# Mutating a minibinder against a Caldilineaceae glutaredoxin family protein

The target, a glutaredoxin family protein from Caldilineaceae: MTEPTIVIYTTTLCPDCWRVKSVLAKLGMAYGEVDILKDPEGGEEMVRRSGQRHVPTLVLPDGSVLVEPDNLTLLEAIAPLLT

The starting design, a 94-residue minibinder: SLHMSEEEAYEFFHNNISKYGKIFIELEISEELARKFAREFIEELIDEYGEALERVLNNREEIVEEMDSEEERRKMREFLNIMAEVFEEVKAER

Backbone model:
């Protein structure tokens, strides 16, 4: 099974979530989404992994966690995945 | 589910759609990606908030006029026209 590269915790009405997803999409990066309003257990998982209730929160394949990253932080973190 | 007055809903969607449009401009998002987003956004909200969304889109020049340059106004209009086109497509499927 090919693992998803990135998991993003999101909500529907979240411009910053779309910003992050749009950056990933432009780079051809696959990602899974967890909408924390539709999936309360997913929201609790996000809090366990990040310590916070903020979206967007990303979990990278190496287990590292990005909370509300700006585009530079995001790009620096995912650059090793772009091969 | 949200208990917003019609005017509160209008302002809420005006502000959020404006933010999405600024992202479209800043990231130079393709028309294809913008249409994908618009479809997901509108499908989620049209049943409960279709009238407010339609009102925002019918008055989209208000959002365009908030931009600082003619170049930005042109790009915002492009985004909002995409949103309006997708809104009509989703509405027609209902």
């Amino acid at each position: 099974m090919t693992e998803p590269t990135i998991v993003i915790y999101t909500t529907t009405l979240c411009p910053d979530c779309w910003r992050v997803k749009s950056v990933l999409a432009k780079l051809g990066m696959a990602y899974g989404e967890v909408d924390i309003l539709k999936d309360p257990e997913g929201g609790e998982e996000m809090v366990r992994r990040s310590g916070q209730r903020h979206v967007p929160t990303l979990v990278l394949p190496d287990g590292s966690v990005l909370v509300e990253p700006d585009n530079l932080t995001l790009l620096e973190a995912i650059a090793p995945l772009l091969t | 589910s949200l208990h917003m007055s019609e005017e509160e809903a209008y302002e809420f969607f005006h502000n959020n759609i404006s933010k999405y449009g600024k992202i479209f401009i800043e990231l130079e998002i393709s028309e294809e990606l913008a249409r994908k987003f618009a479809r997901e956004f509108i499908e989620e909200l049209i049943d409960e908030y279709g009238e407010a969304l339609e009102r925002v889109l019918n008055n989209r020049e208000e959002i365009v006029e908030e931009m600082d340059s003619e170049e930005e106004r042109r790009k915002m209009r492009e985004f909002l026209n995409i949103m309006a086109e997708v809104f009509e497509e989703v509405k027609a499927e209902r």

The target site comprised helical residues P15, D16, W18, R19, S22, V23, K26 and N71, and loop residues T12, L13, C14 and K38. The binder approached it with three helices and a loop. All structures and outcomes here were computed predictions, not laboratory measurements.

Each variant was built on the running best, initially the starting design, and compared with it. Mutations always refer to the binder.

## Y20->F

Y20, in helix 1, hydrogen-bonded to the backbone of target T12 and C14 and packed against C14, P15 and W18. Y20->F gave a worse predicted binder. No reliable pose emerged, perhaps because this design depended on the hydroxyl that phenylalanine lacks.

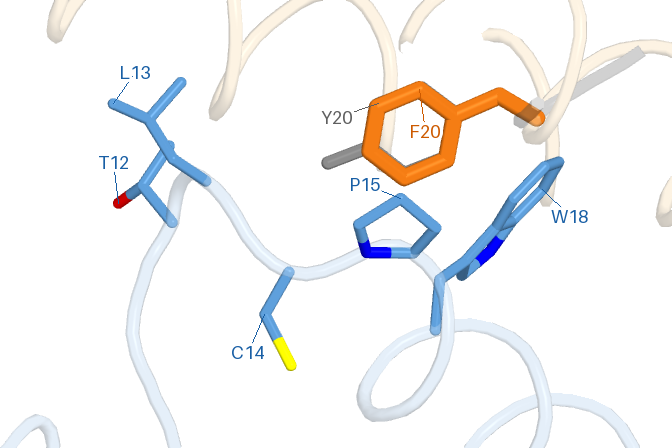
Y20->F beside target T12, L13, C14, P15 and W18, with the old side chain gray, the new one orange and target residues blue. Each close-up shows one of several predicted models, with close polar atoms joined by dashes; the discussion ignores those that don't recur across predictions.

## F12->Y + Y20->L + F41->Y

F12 in helix 1 and F41 in helix 2 both rested on target L13, while Y20 bonded to the adjacent backbone. The variant was predicted to bind less tightly than the running best. Its placement was uncertain. Added hydroxyls near a leucine or the loss of the ring at position 20 could have hurt, but the effects were inseparable.

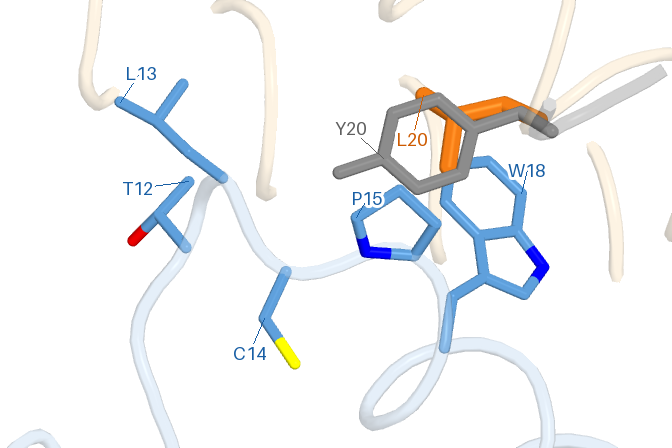
Y20->L beside target T12, L13, C14, P15 and W18.

## L27->W

L27, in helix 1, lay against target R19 and V23, and its backbone hydrogen-bonded to K26. With L27->W in place, predicted binding was weaker. The binder found no dependable pose, suggesting that the indole was too bulky here.

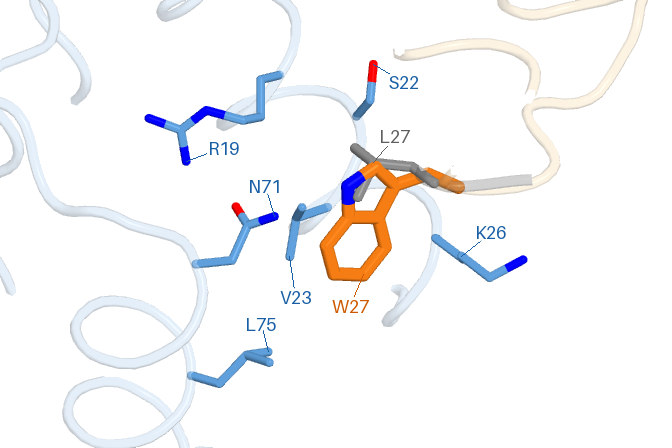
L27->W beside target R19, S22, V23, K26, N71 and L75.

## F37->H

F37, in helix 2, packed against target W18. Under F37->H, predicted binding improved. Histidine kept that contact, while binder N16 and Y20 gained packing on target L13. A smaller, more polar ring may have let the helices settle differently. This variant became the running best.

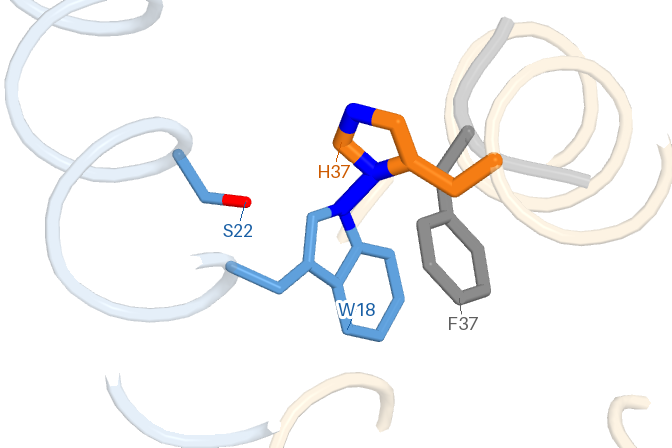
F37->H beside target W18 and S22.

## Y20->F

With H37 present, Y20 still bonded to the backbone of target T12 and C14, and touched L13, C14, P15 and W18. The Y20->F mutant was expected to bind less avidly than the running best. F20 retained C14, P15 and W18 but lost L13 and the hydrogen bonds. Binder L45 replaced N16 against L13, which apparently did not compensate.

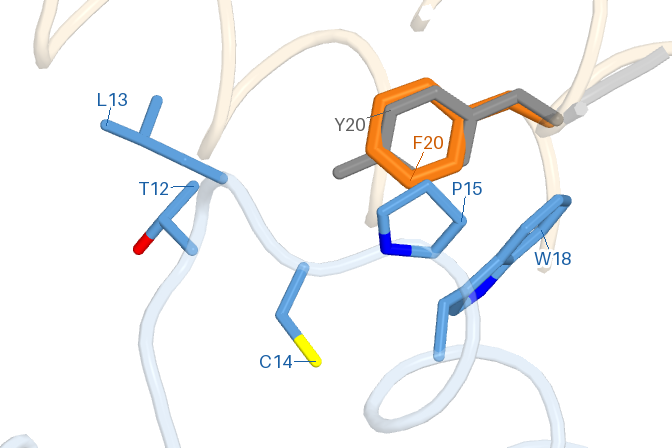
Y20->F beside target T12, L13, C14, P15 and W18.

## F24->V

F24, in helix 1, only grazed target W18. F24->V gave a far worse predicted binder. The complex had no trustworthy arrangement. So faint a contact could not explain this; the ring may have supported the binder's own fold.

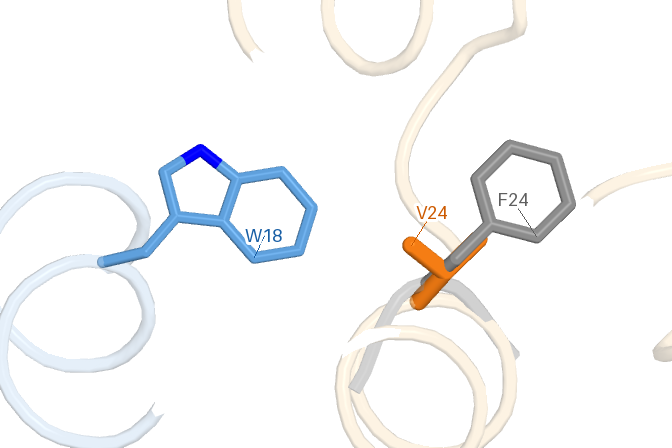
F24->V beside target W18.

## I23->Y

I23, in helix 1, nestled against target P15, W18 and R19. The modelled I23->Y complex was less tight than that of the running best. Tyrosine hydrogen-bonded to target D16 and kept P15 and R19, but lost W18. Binder I29 also left W18, and L45 replaced Y20 against target L13. The new polar bond probably did not repay the disturbed packing.

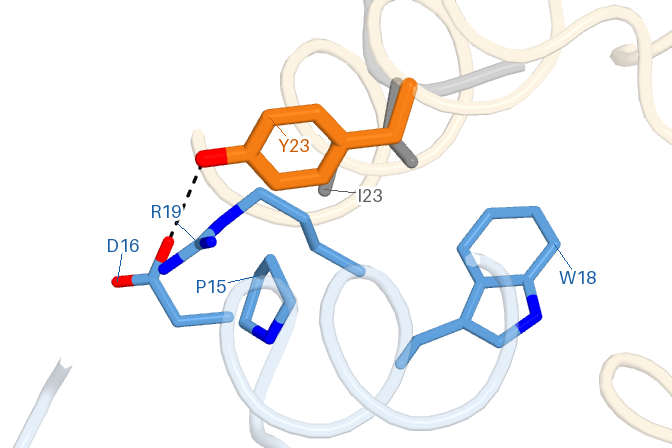
I23->Y beside target P15, D16, W18 and R19.

## L27->R

In the running best, L27 packed on target R19 and kept its backbone bond to K26. With L27->R in place, predicted binding was far weaker. No pose was credible. A long, positive side chain near R19 and K26 plausibly brought both crowding and repulsion.

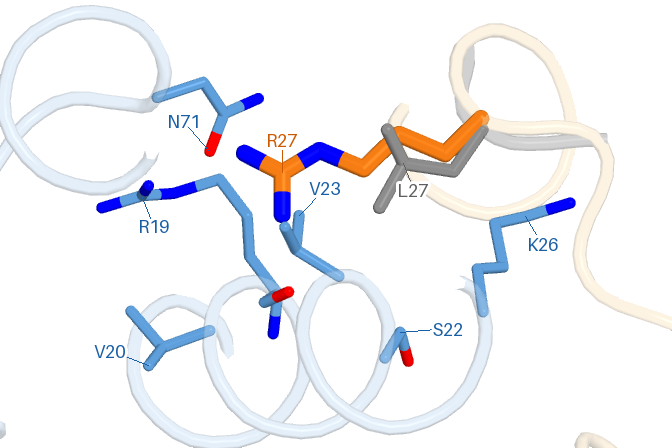
L27->R, laid onto the earlier design's pose, beside target R19, V20, S22, V23, K26 and N71.

## F79->E

F79 reached from helix 3 to target W18. Under F79->E, predicted binding worsened. Glutamate made no lasting target contact, probably because a carboxylate could not replace a nonpolar ring against the indole.

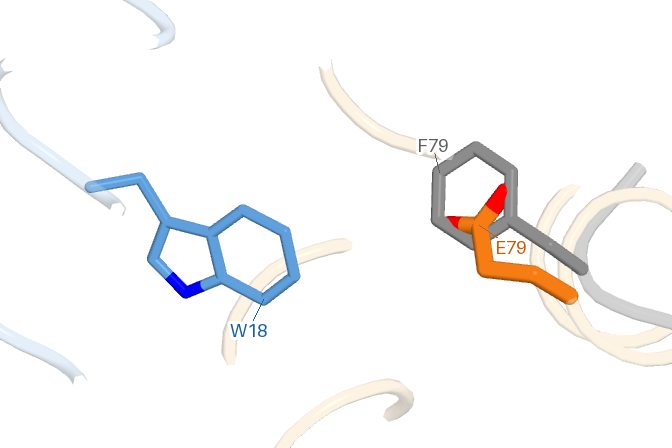
F79->E beside target W18.

## F24->I + L27->F + E44->Q

F24 brushed target W18, L27 met R19 and K26, and E44, in helix 2, packed on T12 and formed a salt bridge with K38. This mutant was expected to bind far less avidly than the running best. It could not be placed reliably. It lost a ring, gained another and gave up a charge, so no single cause could be assigned.

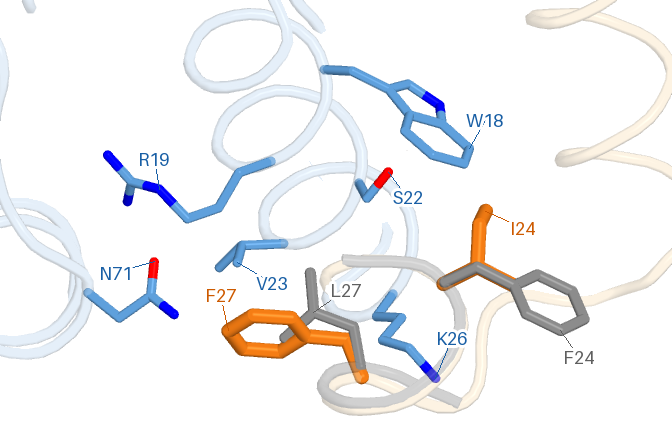
L27->F and F24->I, laid onto the earlier design's pose, beside target W18, R19, S22, V23, K26 and N71.

## N16->F

N16, in helix 1, lay against target L13. N16->F gave a far worse predicted binder. Its docking was unresolved. Although phenylalanine generally packs well on leucine, it may have been too large beside this loop.

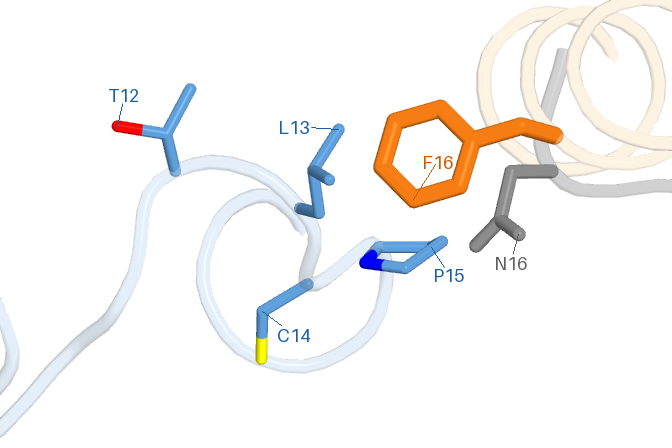
N16->F beside target T12, L13, C14 and P15.

## F24->I

F24, at the fringe of target W18, now became isoleucine with no accompanying mutation. The variant was predicted to bind far less tightly than the running best. As with valine, no convincing pose formed, suggesting that β-branched side chains could not fill the ring's structural role. This mutation alone could have accounted for the preceding triple mutant's decline.

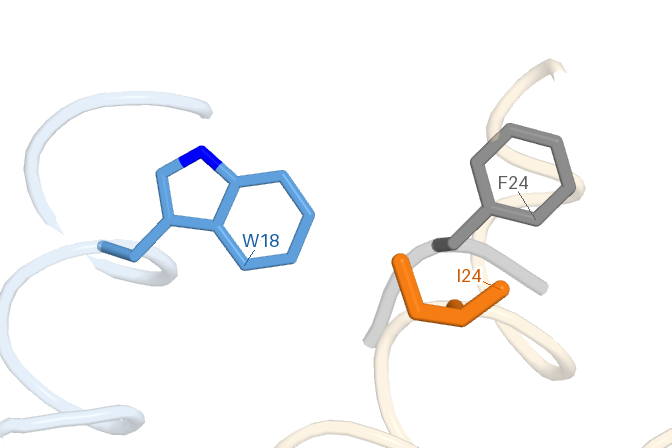
F24->I beside target W18.

## E44->P

E44 touched target T12 and paired with K38. With E44->P in place, predicted binding was far weaker. The binder had no well-defined position. Proline removed the charge and probably distorted helix 2, so the salt bridge's own value remained unclear.

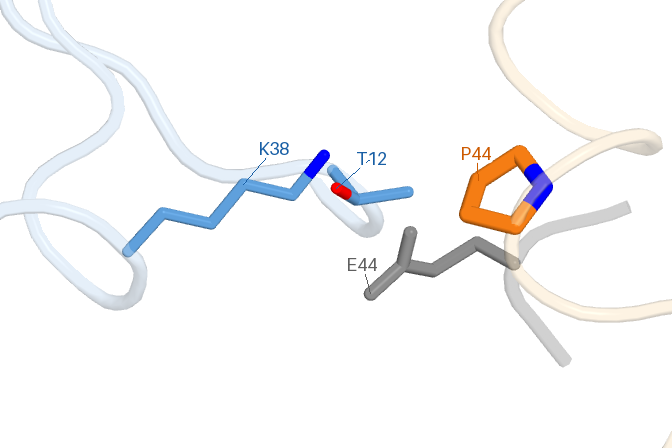
E44->P beside target T12 and K38.

## H14->R + I42->V + L45->V

In the running best, neither H14 in helix 1 nor I42 and L45 in helix 2 touched the target consistently. Under these mutations, predicted binding improved. V45 packed on target L13, and binder N16 exchanged its packing on L13 for a hydrogen bond to that residue's backbone. R14 and V42 made no steady contact. The smaller valines may have let the loop seat better, but no mutation could be credited individually. All three were carried into the new running best.

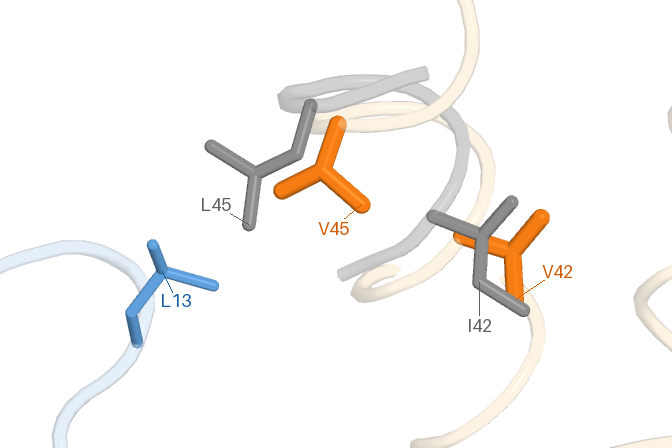
L45->V and I42->V beside target L13.

## F12->I

F12 rested its ring on target L13. The F12->I mutant was expected to bind less avidly than the running best. Isoleucine scarcely reached L13, binder N16 lost its bond there, and Y20 lost both its bond and its packing with target C14. Elsewhere, binder L33 met target A25, while H37 packed on target K21 and E40 formed a salt bridge with it. The binder seemed to have shifted away from the loop.

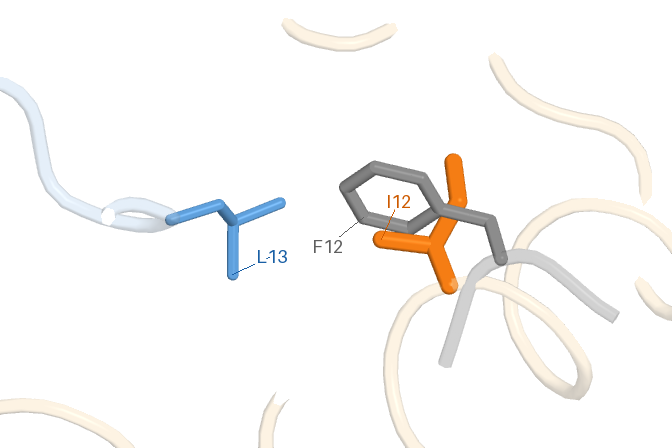
F12->I beside target L13.

## Y20->F

Y20 now hydrogen-bonded only to the backbone of target C14, and packed on C14, P15 and W18. Y20->F gave a better predicted binder. F20 kept that packing and added L13. Binder F24 settled onto target W18, while F13 left L13 and N16 left P15.

The same mutation had twice been unfavorable, so context mattered. With the T12 bond already gone and N16 bonding to the loop, the hydroxyl may have become dispensable, freeing the ring to pack better. This variant became the running best.

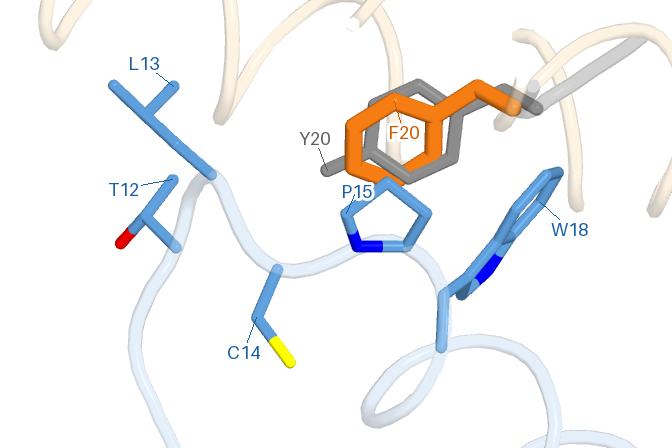
Y20->F beside target T12, L13, C14, P15 and W18.

## The final design

The overall best carried H14->R + Y20->F + F37->H + I42->V + L45->V. It was predicted to bind far better than the starting design, with a confidently modelled interface.

Its sequence: SLHMSEEEAYEFFRNNISKFGKIFIELEISEELARKHAREFVEEVIDEYGEALERVLNNREEIVEEMDSEEERRKMREFLNIMAEVFEEVKAER

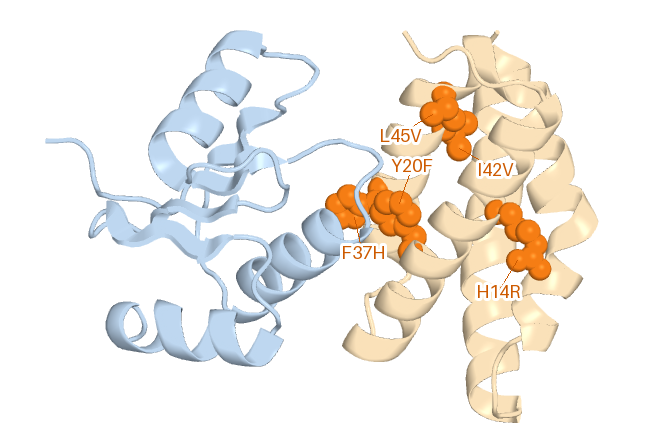
The whole final complex, with the target pale blue, the binder pale orange and side chains that differ from the start as orange spheres.

## What this target wants from a binder

The predictions favored close, mostly nonpolar packing around target W18 and L13. Binder F20, I23, F24, I29, H37 and F79 surrounded W18, while F20, F41 and V45 covered L13. Along the target helix, binder K19 met P15, I23 met P15 and R19, and L27 met R19 and V23.

They favored phenylalanine at binder positions 12, 24 and 79, medium aliphatic side chains at 23 and 27, and histidine over phenylalanine at 37. Polar anchors ran from binder N16 to the L13 backbone, from the L27 backbone to K26, and from E44 to K38. Position 20 suited an aromatic ring: tyrosine while it bonded to both T12 and C14, phenylalanine once the surroundings had changed.

They disfavored large rings at 16, 23 and 27, positive charge at 27, negative charge at 79, β-branched replacements at 12 and 24, and proline at 44.